Target, a YrhA family protein from Legionella: MMSIEILIDKINDELKEYETSGIPSPTDDEELVKFKKEIKEKFNYTIPLAFEKLLSYSNGVMFNGLIIWPTQKYWLFQESFAEANSNLRETFNEDYFYFGNRDEELYIYNPNTDIYQGIEYIGETAWVEFDDPEAMFEFMLNRSLEE

Starting design, a 94-residue minibinder: RKKSLVRNFFNSQPLALAEVLKKMPEFADNYEEFREFLRELIERLPGYDELLEETGLSPEEVLDEAMEYVARIFARRHGREFAERVLERMERSR

The two are predicted to dock like this:
Amino acid sequence: MMSIEILIDKINDELKEYETSGIPSPTDDEELVKFKKEIKEKFNYTIPLAFEKLLSYSNGVMFNGLIIWPTQKYWLFQESFAEANSNLRETFNEDYFYFGNRDEELYIYNPNTDIYQGIEYIGETAWVEFDDPEAMFEFMLNRSLEE
Amino acid sequence: RKKSLVRNFFNSQPLALAEVLKKMPEFADNYEEFREFLRELIERLPGYDELLEETGLSPEEVLDEAMEYVARIFARRHGREFAERVLERMERSR
């Protein structure tokens, strides 16, 4: 399985070829520190290192229906990670942490089970589980590169 | 390309997308009622004006793309017969 960095490079190459709005920027260290503090304060949650790594390559992802939420609203993103989680936790499970979506799929962390999984919007049924968050992000990015 | 823009538009609004997917079965064989529901929903979402500009489509054309997108997602998970009827009605409407 390709690394997060390689997968982001592939996505960005495709975006550069066809997207007039540019590509998402990497998250700099100062912004990442602010973001980690914000998430800890708002949700008492420490984001996984895999998500920090992804953000250091691309502050959010928007490609072929895949959304991975950024540290702040910018570019084409309509919600930040914090805003998306506030909204989704009100409507779906309030204990989950939501990292992104693609079509009918939500990608979450369940702190009660310590499992990363893909769930469906309808019924909130798990259809895939991941050994760790890096596997989840690699899966998400790979799926966006499929037609 | 325009299909990808409509897809991204919906996926940028996860609660709106969730509402559409939950409501689609409630409209069963009532294509026109579902179409009006979808129209009212997408036209109030942030980013709709930008979507029109980026696609170069009219509101009716954007709605047609949105109907097709939702129908295909729904068919993948829940049942093809309703989704196929939606797509057939779109073909007759063109």

The site combined nonpolar surface with acidic loops. Binder helix 1 lay against target Met62, Asn64, Gly65 and Ile67, while helix 2 covered target Leu88, Phe92 and Tyr121. Helix 5 faced the target's acidic Asp103, Glu104 and Glu120. All structures were predicted and all binding outcomes inferred from them; nothing was measured. Each candidate was made from, and compared with, the best design so far, called the incumbent.

## Candidate 1: R76N

With R76N, the complex was predicted to form about as readily as before. Arg76, on binder helix 5, had formed salt bridges with target Asp103 and Glu104, whereas the shorter, neutral asparagine made no lasting contact. Those bridges apparently added little, perhaps because pairing charges also costs them their interactions with water. The starting design remained the incumbent.

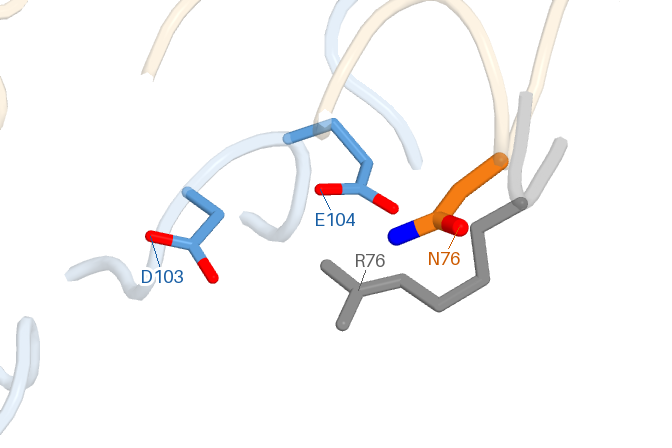
R76N near target Asp103 and Glu104, with the old side chain in gray, the new one in orange and target residues in blue. Only one of the repeated predictions is pictured each time, with dashes for its possible hydrogen bonds; a bond that most other predictions lack is treated as absent in the text.

## Candidate 2: R76K

The model suggested that R76K left recognition of the target essentially unchanged. Lysine kept the positive charge but did not settle against target Asp103 or Glu104, again implying that the arginine's salt bridges were dispensable. The incumbent stayed.

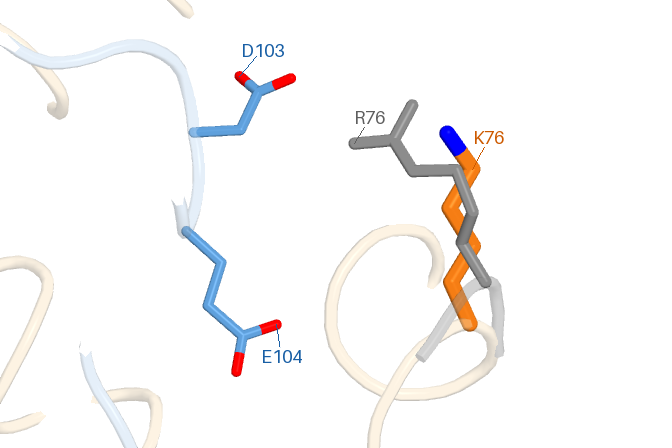
R76K beside target Asp103 and Glu104.

## Candidate 3: N11L+A18S

For N11L+A18S, the computed verdict was a severely impaired binder. Binder Asn11 had hydrogen-bonded to target Asn101 and the backbone of Asp103, while binder Ala18 had rested against target Phe92 and Tyr121. The variant could not be placed reliably on the target, so its contacts were unknown. Leucine's side chain cannot hydrogen-bond, and serine brings a hydroxyl to an aromatic surface, so either swap could have been responsible. Both were dropped.

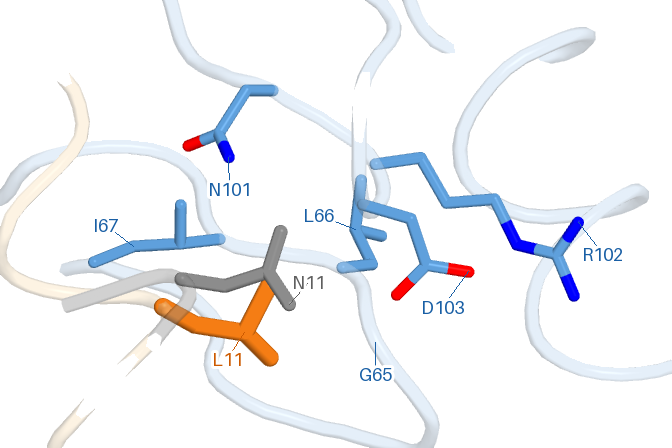
N11L among target Gly65, Ile67, Asn101, Arg102 and Asp103.

## Candidate 4: G47L+R76K

Variant G47L+R76K behaved in the prediction as an improved binder. Gly47, on binder helix 4, had only grazed target Gln78, and leucine supplied a side chain to pack against it. Binder Lys76 again lacked the arginine's salt bridges. Since R76K alone had been neutral, the gain probably came from Leu47, which may also have steadied the helix. This candidate became the incumbent, carrying both swaps forward.

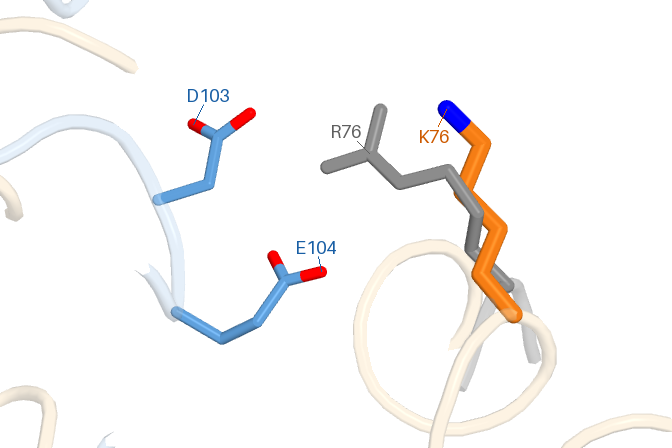
The R76K swap with target Asp103 and Glu104.

## Candidate 5: E50Y

Introducing E50Y raised predicted binding. Glu50, on binder helix 4, had held no persistent contact, but tyrosine hydrogen-bonded to target Glu19 and lay against target Leu76. A ring tipped with a hydroxyl seemed well suited to this mix of nonpolar and acidic neighbors. Hydrogen bonds also appeared from binder Asn8, Asn11 and Glu54 to the target. The swap joined the incumbent.

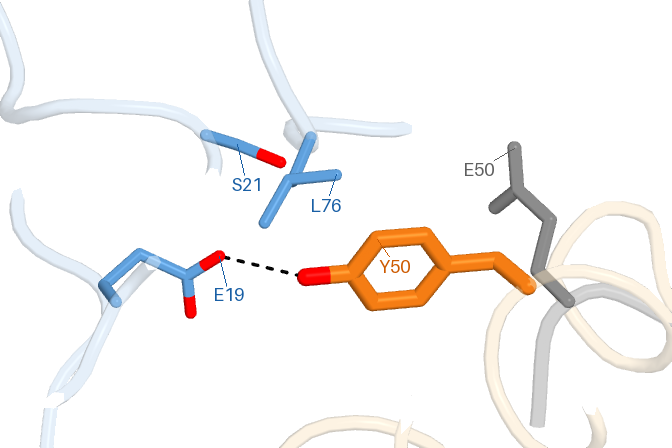
E50Y with target Glu19, Ser21 and Leu76.

## Candidate 6: L21A+E54N

Once the binder underwent L21A+E54N, its complex was expected to form less readily. Binder Leu21 had brushed target Glu104 and Tyr121, whereas alanine met target Ile122. Binder Asn54 preserved the hydrogen bond to target Thr20 and removed a negative charge near target Glu19. Elsewhere, binder Arg7 lost a hydrogen bond to target Asn64. These mixed changes did not clearly explain the decline, and neither swap was kept.

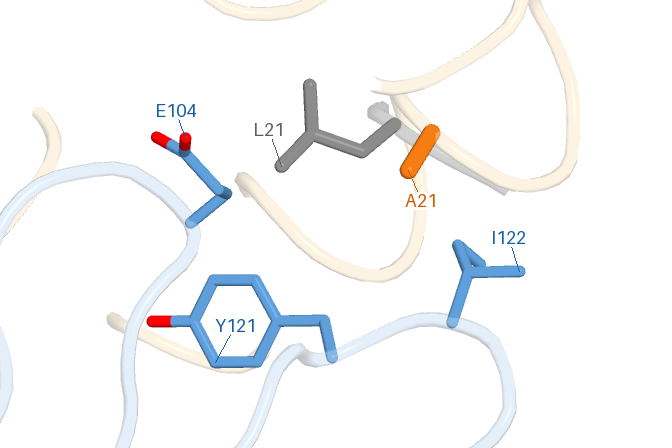
L21A near target Glu104, Tyr121 and Ile122.

## Candidate 7: K22L

According to the model, K22L had little effect on recognition. Lys22, on binder helix 2, had scarcely reached target Ile122. Leucine packed against it, but hydrogen bonds from binder Arg7 and Asn11 to the target disappeared, possibly offsetting that gain. The incumbent was unchanged.

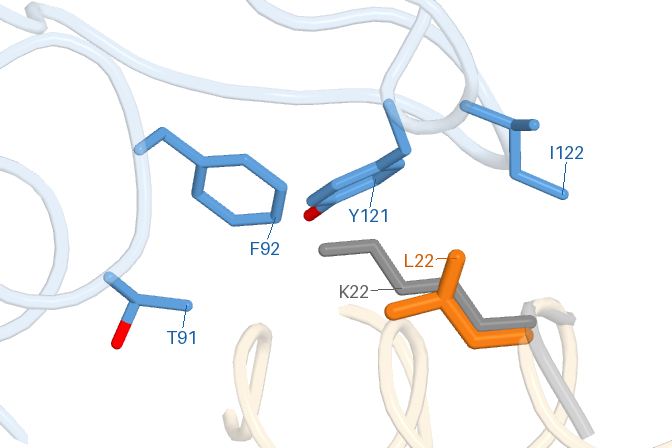
K22L with target Thr91, Phe92, Tyr121 and Ile122.

## Candidate 8: S12L

The predicted verdict on S12L was an improved binder. Ser12, on binder helix 1, had made only glancing contact with target Met62, Ile67 and Gln78. Leucine nestled among target Met62, Ile67, Leu76 and Phe77. Covering this hydrophobic patch apparently outweighed the loss of hydrogen bonds from binder Arg7, Asn8 and Asn11. The candidate became the incumbent.

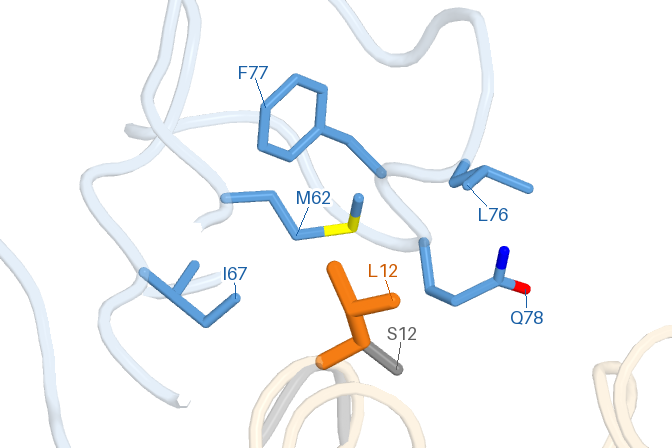
S12L among target Met62, Ile67, Leu76, Phe77 and Gln78.

## Candidate 9: P46Q+L47Y

Variant P46Q+L47Y was modelled as a badly compromised binder. Both binder positions still touched target Gln78, and Tyr47 also reached target Leu76, which lost its contact with binder Leu12. The larger ring may have competed with Leu12, or removing proline may have loosened the loop before helix 4. The effects could not be separated, and both swaps were discarded.

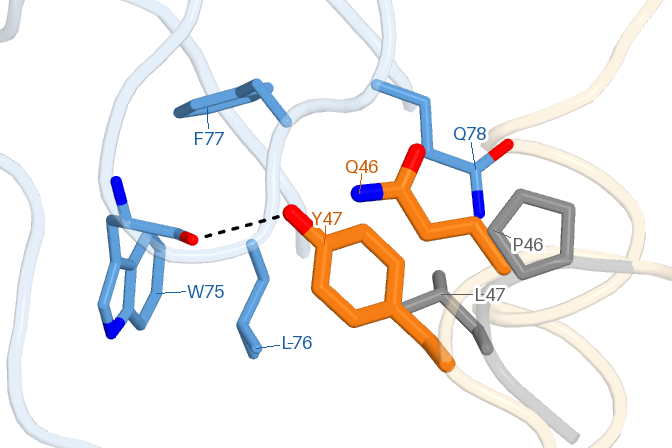
P46Q+L47Y beside target Trp75, Leu76, Phe77 and Gln78.

## Candidate 10: L12K

Introducing L12K sharply lowered predicted binding. Lysine touched target Met62 and Gln78 but gave up leucine's contacts with target Ile67, Leu76 and Phe77. Binder Ser4 and Glu54 also lost hydrogen bonds to the target. A charged group is costly to bury, which probably made lysine a poor match for this nonpolar patch. The incumbent kept Leu12.

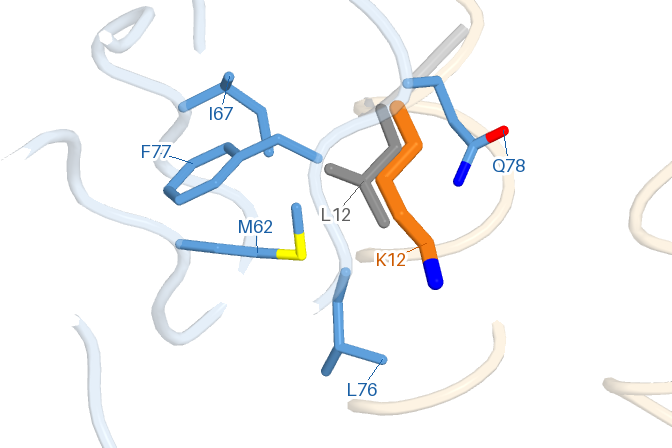
L12K with target Met62, Ile67, Leu76, Phe77 and Gln78.

## Candidate 11: K22F

With K22F, the complex was predicted to form far less readily. Lysine had skimmed target Thr91, Phe92 and Ile122, while phenylalanine found no stable partner. Nearby, binder Leu17 lost contact with target Tyr121, and binder Leu21 with target Ile122. Because leucine had been tolerated here in an earlier incumbent, the ring's bulk or shape seemed a likelier cause than the missing charge. The swap was rejected.

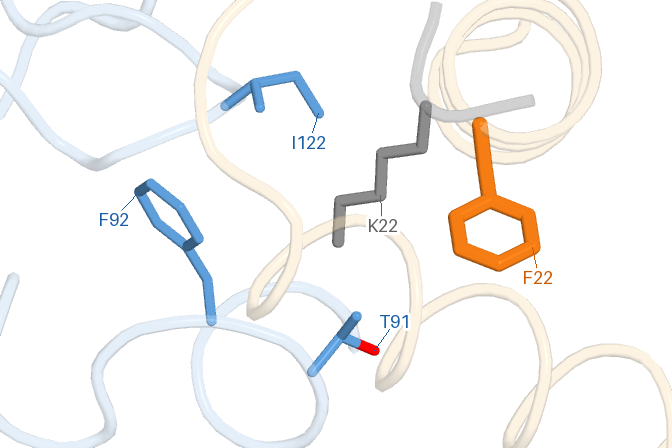
K22F near target Thr91, Phe92 and Ile122.

## Candidate 12: R7H

The model suggested that R7H hindered recognition. On binder helix 1, histidine still lay against target Asn64 and Gly65, but lacked arginine's hydrogen bond to the Asn64 backbone and its salt bridge with target Asp103. Arginine's reach and charge appeared useful here, despite the like charge of target Arg102 nearby. The incumbent retained Arg7.

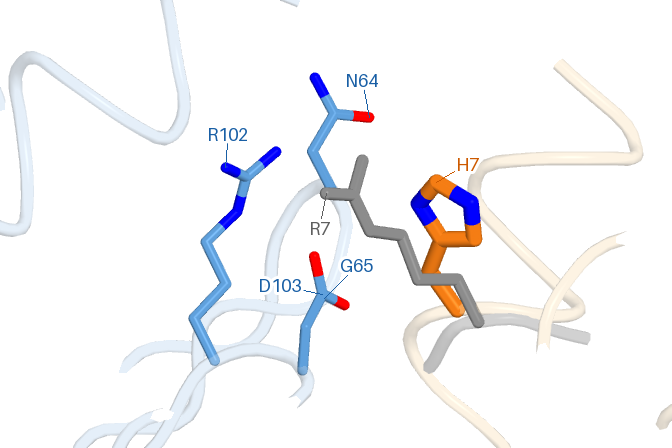
R7H with target Asn64, Gly65, Arg102 and Asp103.

## Candidate 13: L15A

For L15A, the computed verdict was an impaired binder. Leu15, on binder helix 2, had leaned on Asn87, Leu88 and Thr91 of a target helix. Alanine maintained none of these contacts, presumably because it was too short. The swap was not adopted.

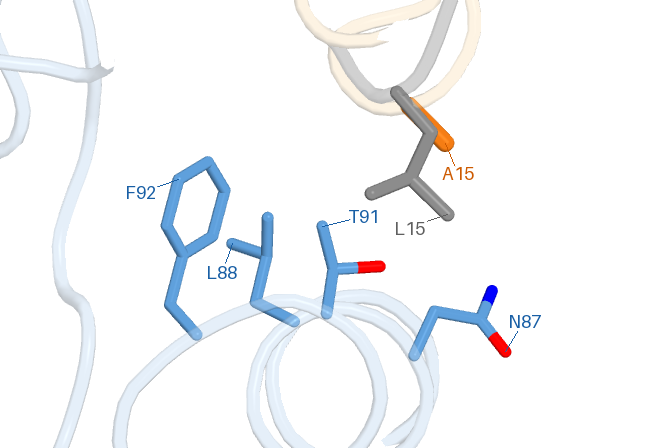
L15A facing target Asn87, Leu88, Thr91 and Phe92.

## Candidate 14: L17Q

Variant L17Q behaved in the prediction as a much weaker binder. Leu17, on binder helix 2, had packed against target Asp103 and Tyr121. Glutamine stayed with Tyr121 and hydrogen-bonded to it, but left Asp103. The binder shifted, separating its Asn11 from target Ile67 and its Leu12 from target Leu76. Leucine's nonpolar shape probably helped seat the binder, and the incumbent kept it.

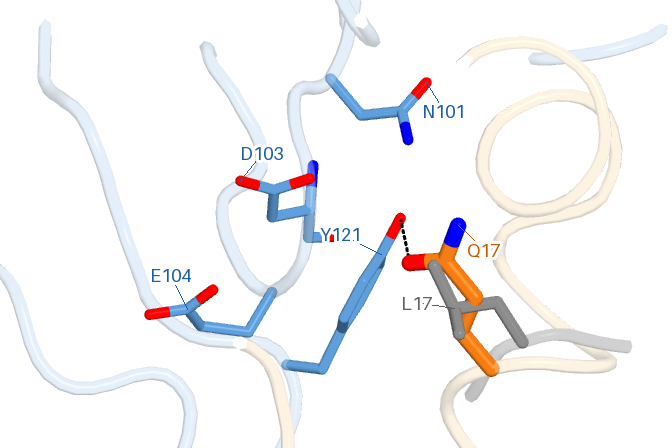
L17Q among target Asn101, Asp103, Glu104 and Tyr121.

## Candidate 15: L15Y

Introducing L15Y lowered predicted binding. Tyrosine retained contact with target Asn87 and Leu88 and hydrogen-bonded to the Leu88 backbone, but no longer met target Thr91. Binder Leu12 and Leu21 also lost some packing, suggesting that accommodating the ring disturbed the wider fit. The incumbent stood.

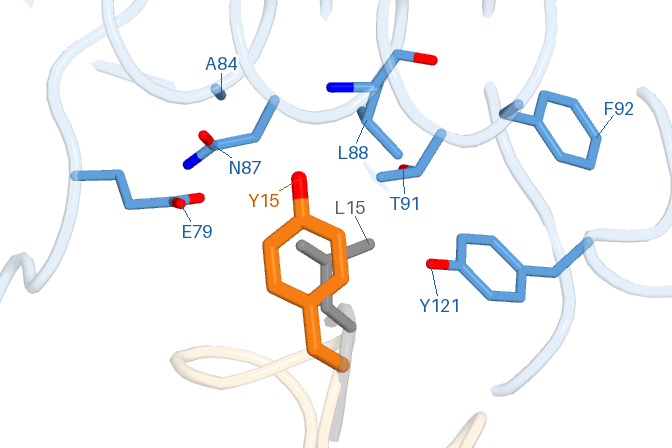
L15Y with target Asn87, Leu88, Thr91, Phe92 and neighboring residues.

## Candidate 16: L15V

After L15V, the complex was expected to form about as readily as the incumbent's. Valine held on to target Asn87 but not Leu88 or Thr91, while binder Pro14 picked up contact with target Leu88. A smaller branched side chain thus seemed sufficient, perhaps with that neighbor's help. Leu15 stayed in the incumbent.

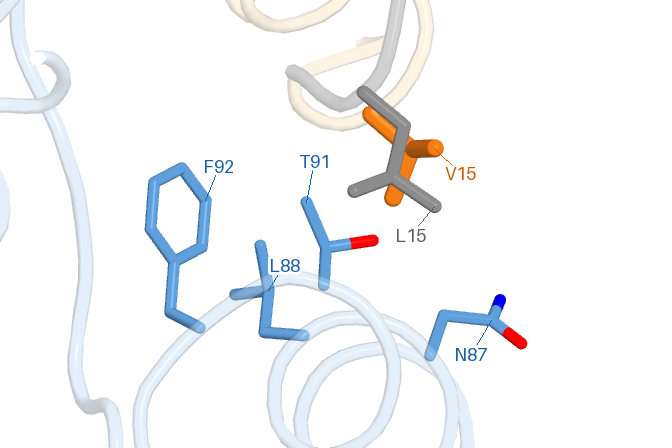
L15V beside target Asn87, Leu88, Thr91 and Phe92.

## Candidate 17: N11S+I73N

The model indicated that N11S+I73N greatly hindered recognition. Binder Ser11 hydrogen-bonded to the target backbone at Gly65 and Asp103, but lacked asparagine's side-chain bond to target Asn101 and its packing against target Arg102. On binder helix 5, Asn73 hardly reached target Asp103, where isoleucine had rested. Either swap could have contributed, and neither was retained.

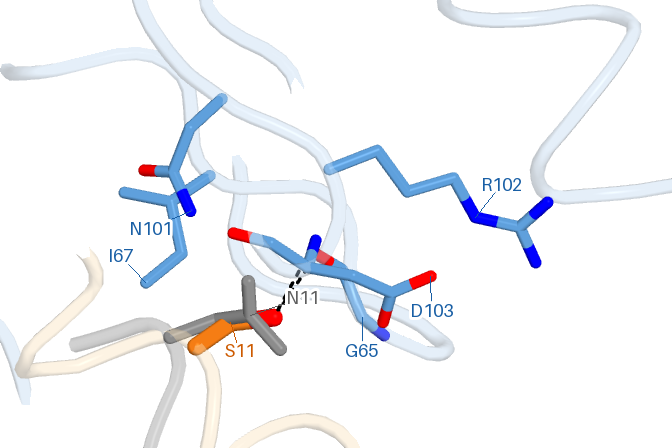
N11S among target Gly65, Ile67, Asn101, Arg102 and Asp103.

## The overall best

The last incumbent, candidate 8, carried S12L+G47L+E50Y+R76K and was predicted to bind far better than the starting design, with a confidently modelled interface.

Final sequence: RKKSLVRNFFNLQPLALAEVLKKMPEFADNYEEFREFLRELIERLPLYDYLLEETGLSPEEVLDEAMEYVARIFAKRHGREFAERVLERMERSR

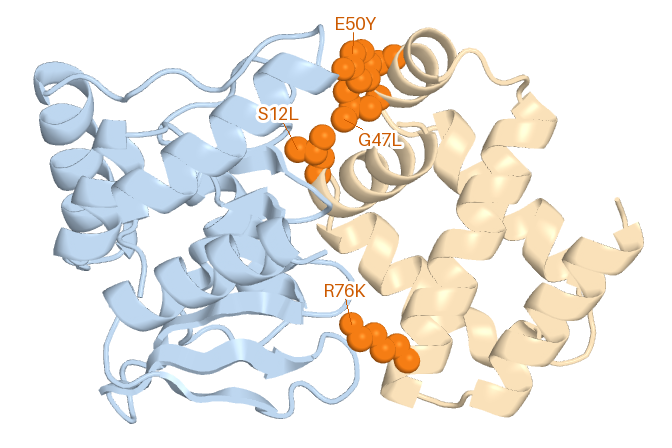
The final complex, with the target in pale blue, the binder in pale orange and side chains that differ from the start as orange spheres.

## What this target wanted

The predictions favored nonpolar side chains fitted to the surface around target Leu76: binder Leu12 in the patch that included target Met62, Ile67 and Phe77, binder Leu47 against target Gln78, and binder Tyr50 spanning target Leu76 and Glu19. On binder helix 2, they favored leucine at position 17 and a medium, branched side chain, leucine or valine, at 15.

Among polar contacts, they favored binder Arg7 reaching target Asn64 and Asp103, whereas the salt bridges of binder Arg76 were expendable. Binder Asn11 also looked worth preserving, although it was changed only together with Ala18 or Ile73.

The predictions argued against lysine at binder position 12, glutamine at 17, alanine at 15, and the aromatic rings tried at 15 and 22. They also cautioned against gaining a hydrogen bond at the expense of the surrounding packing.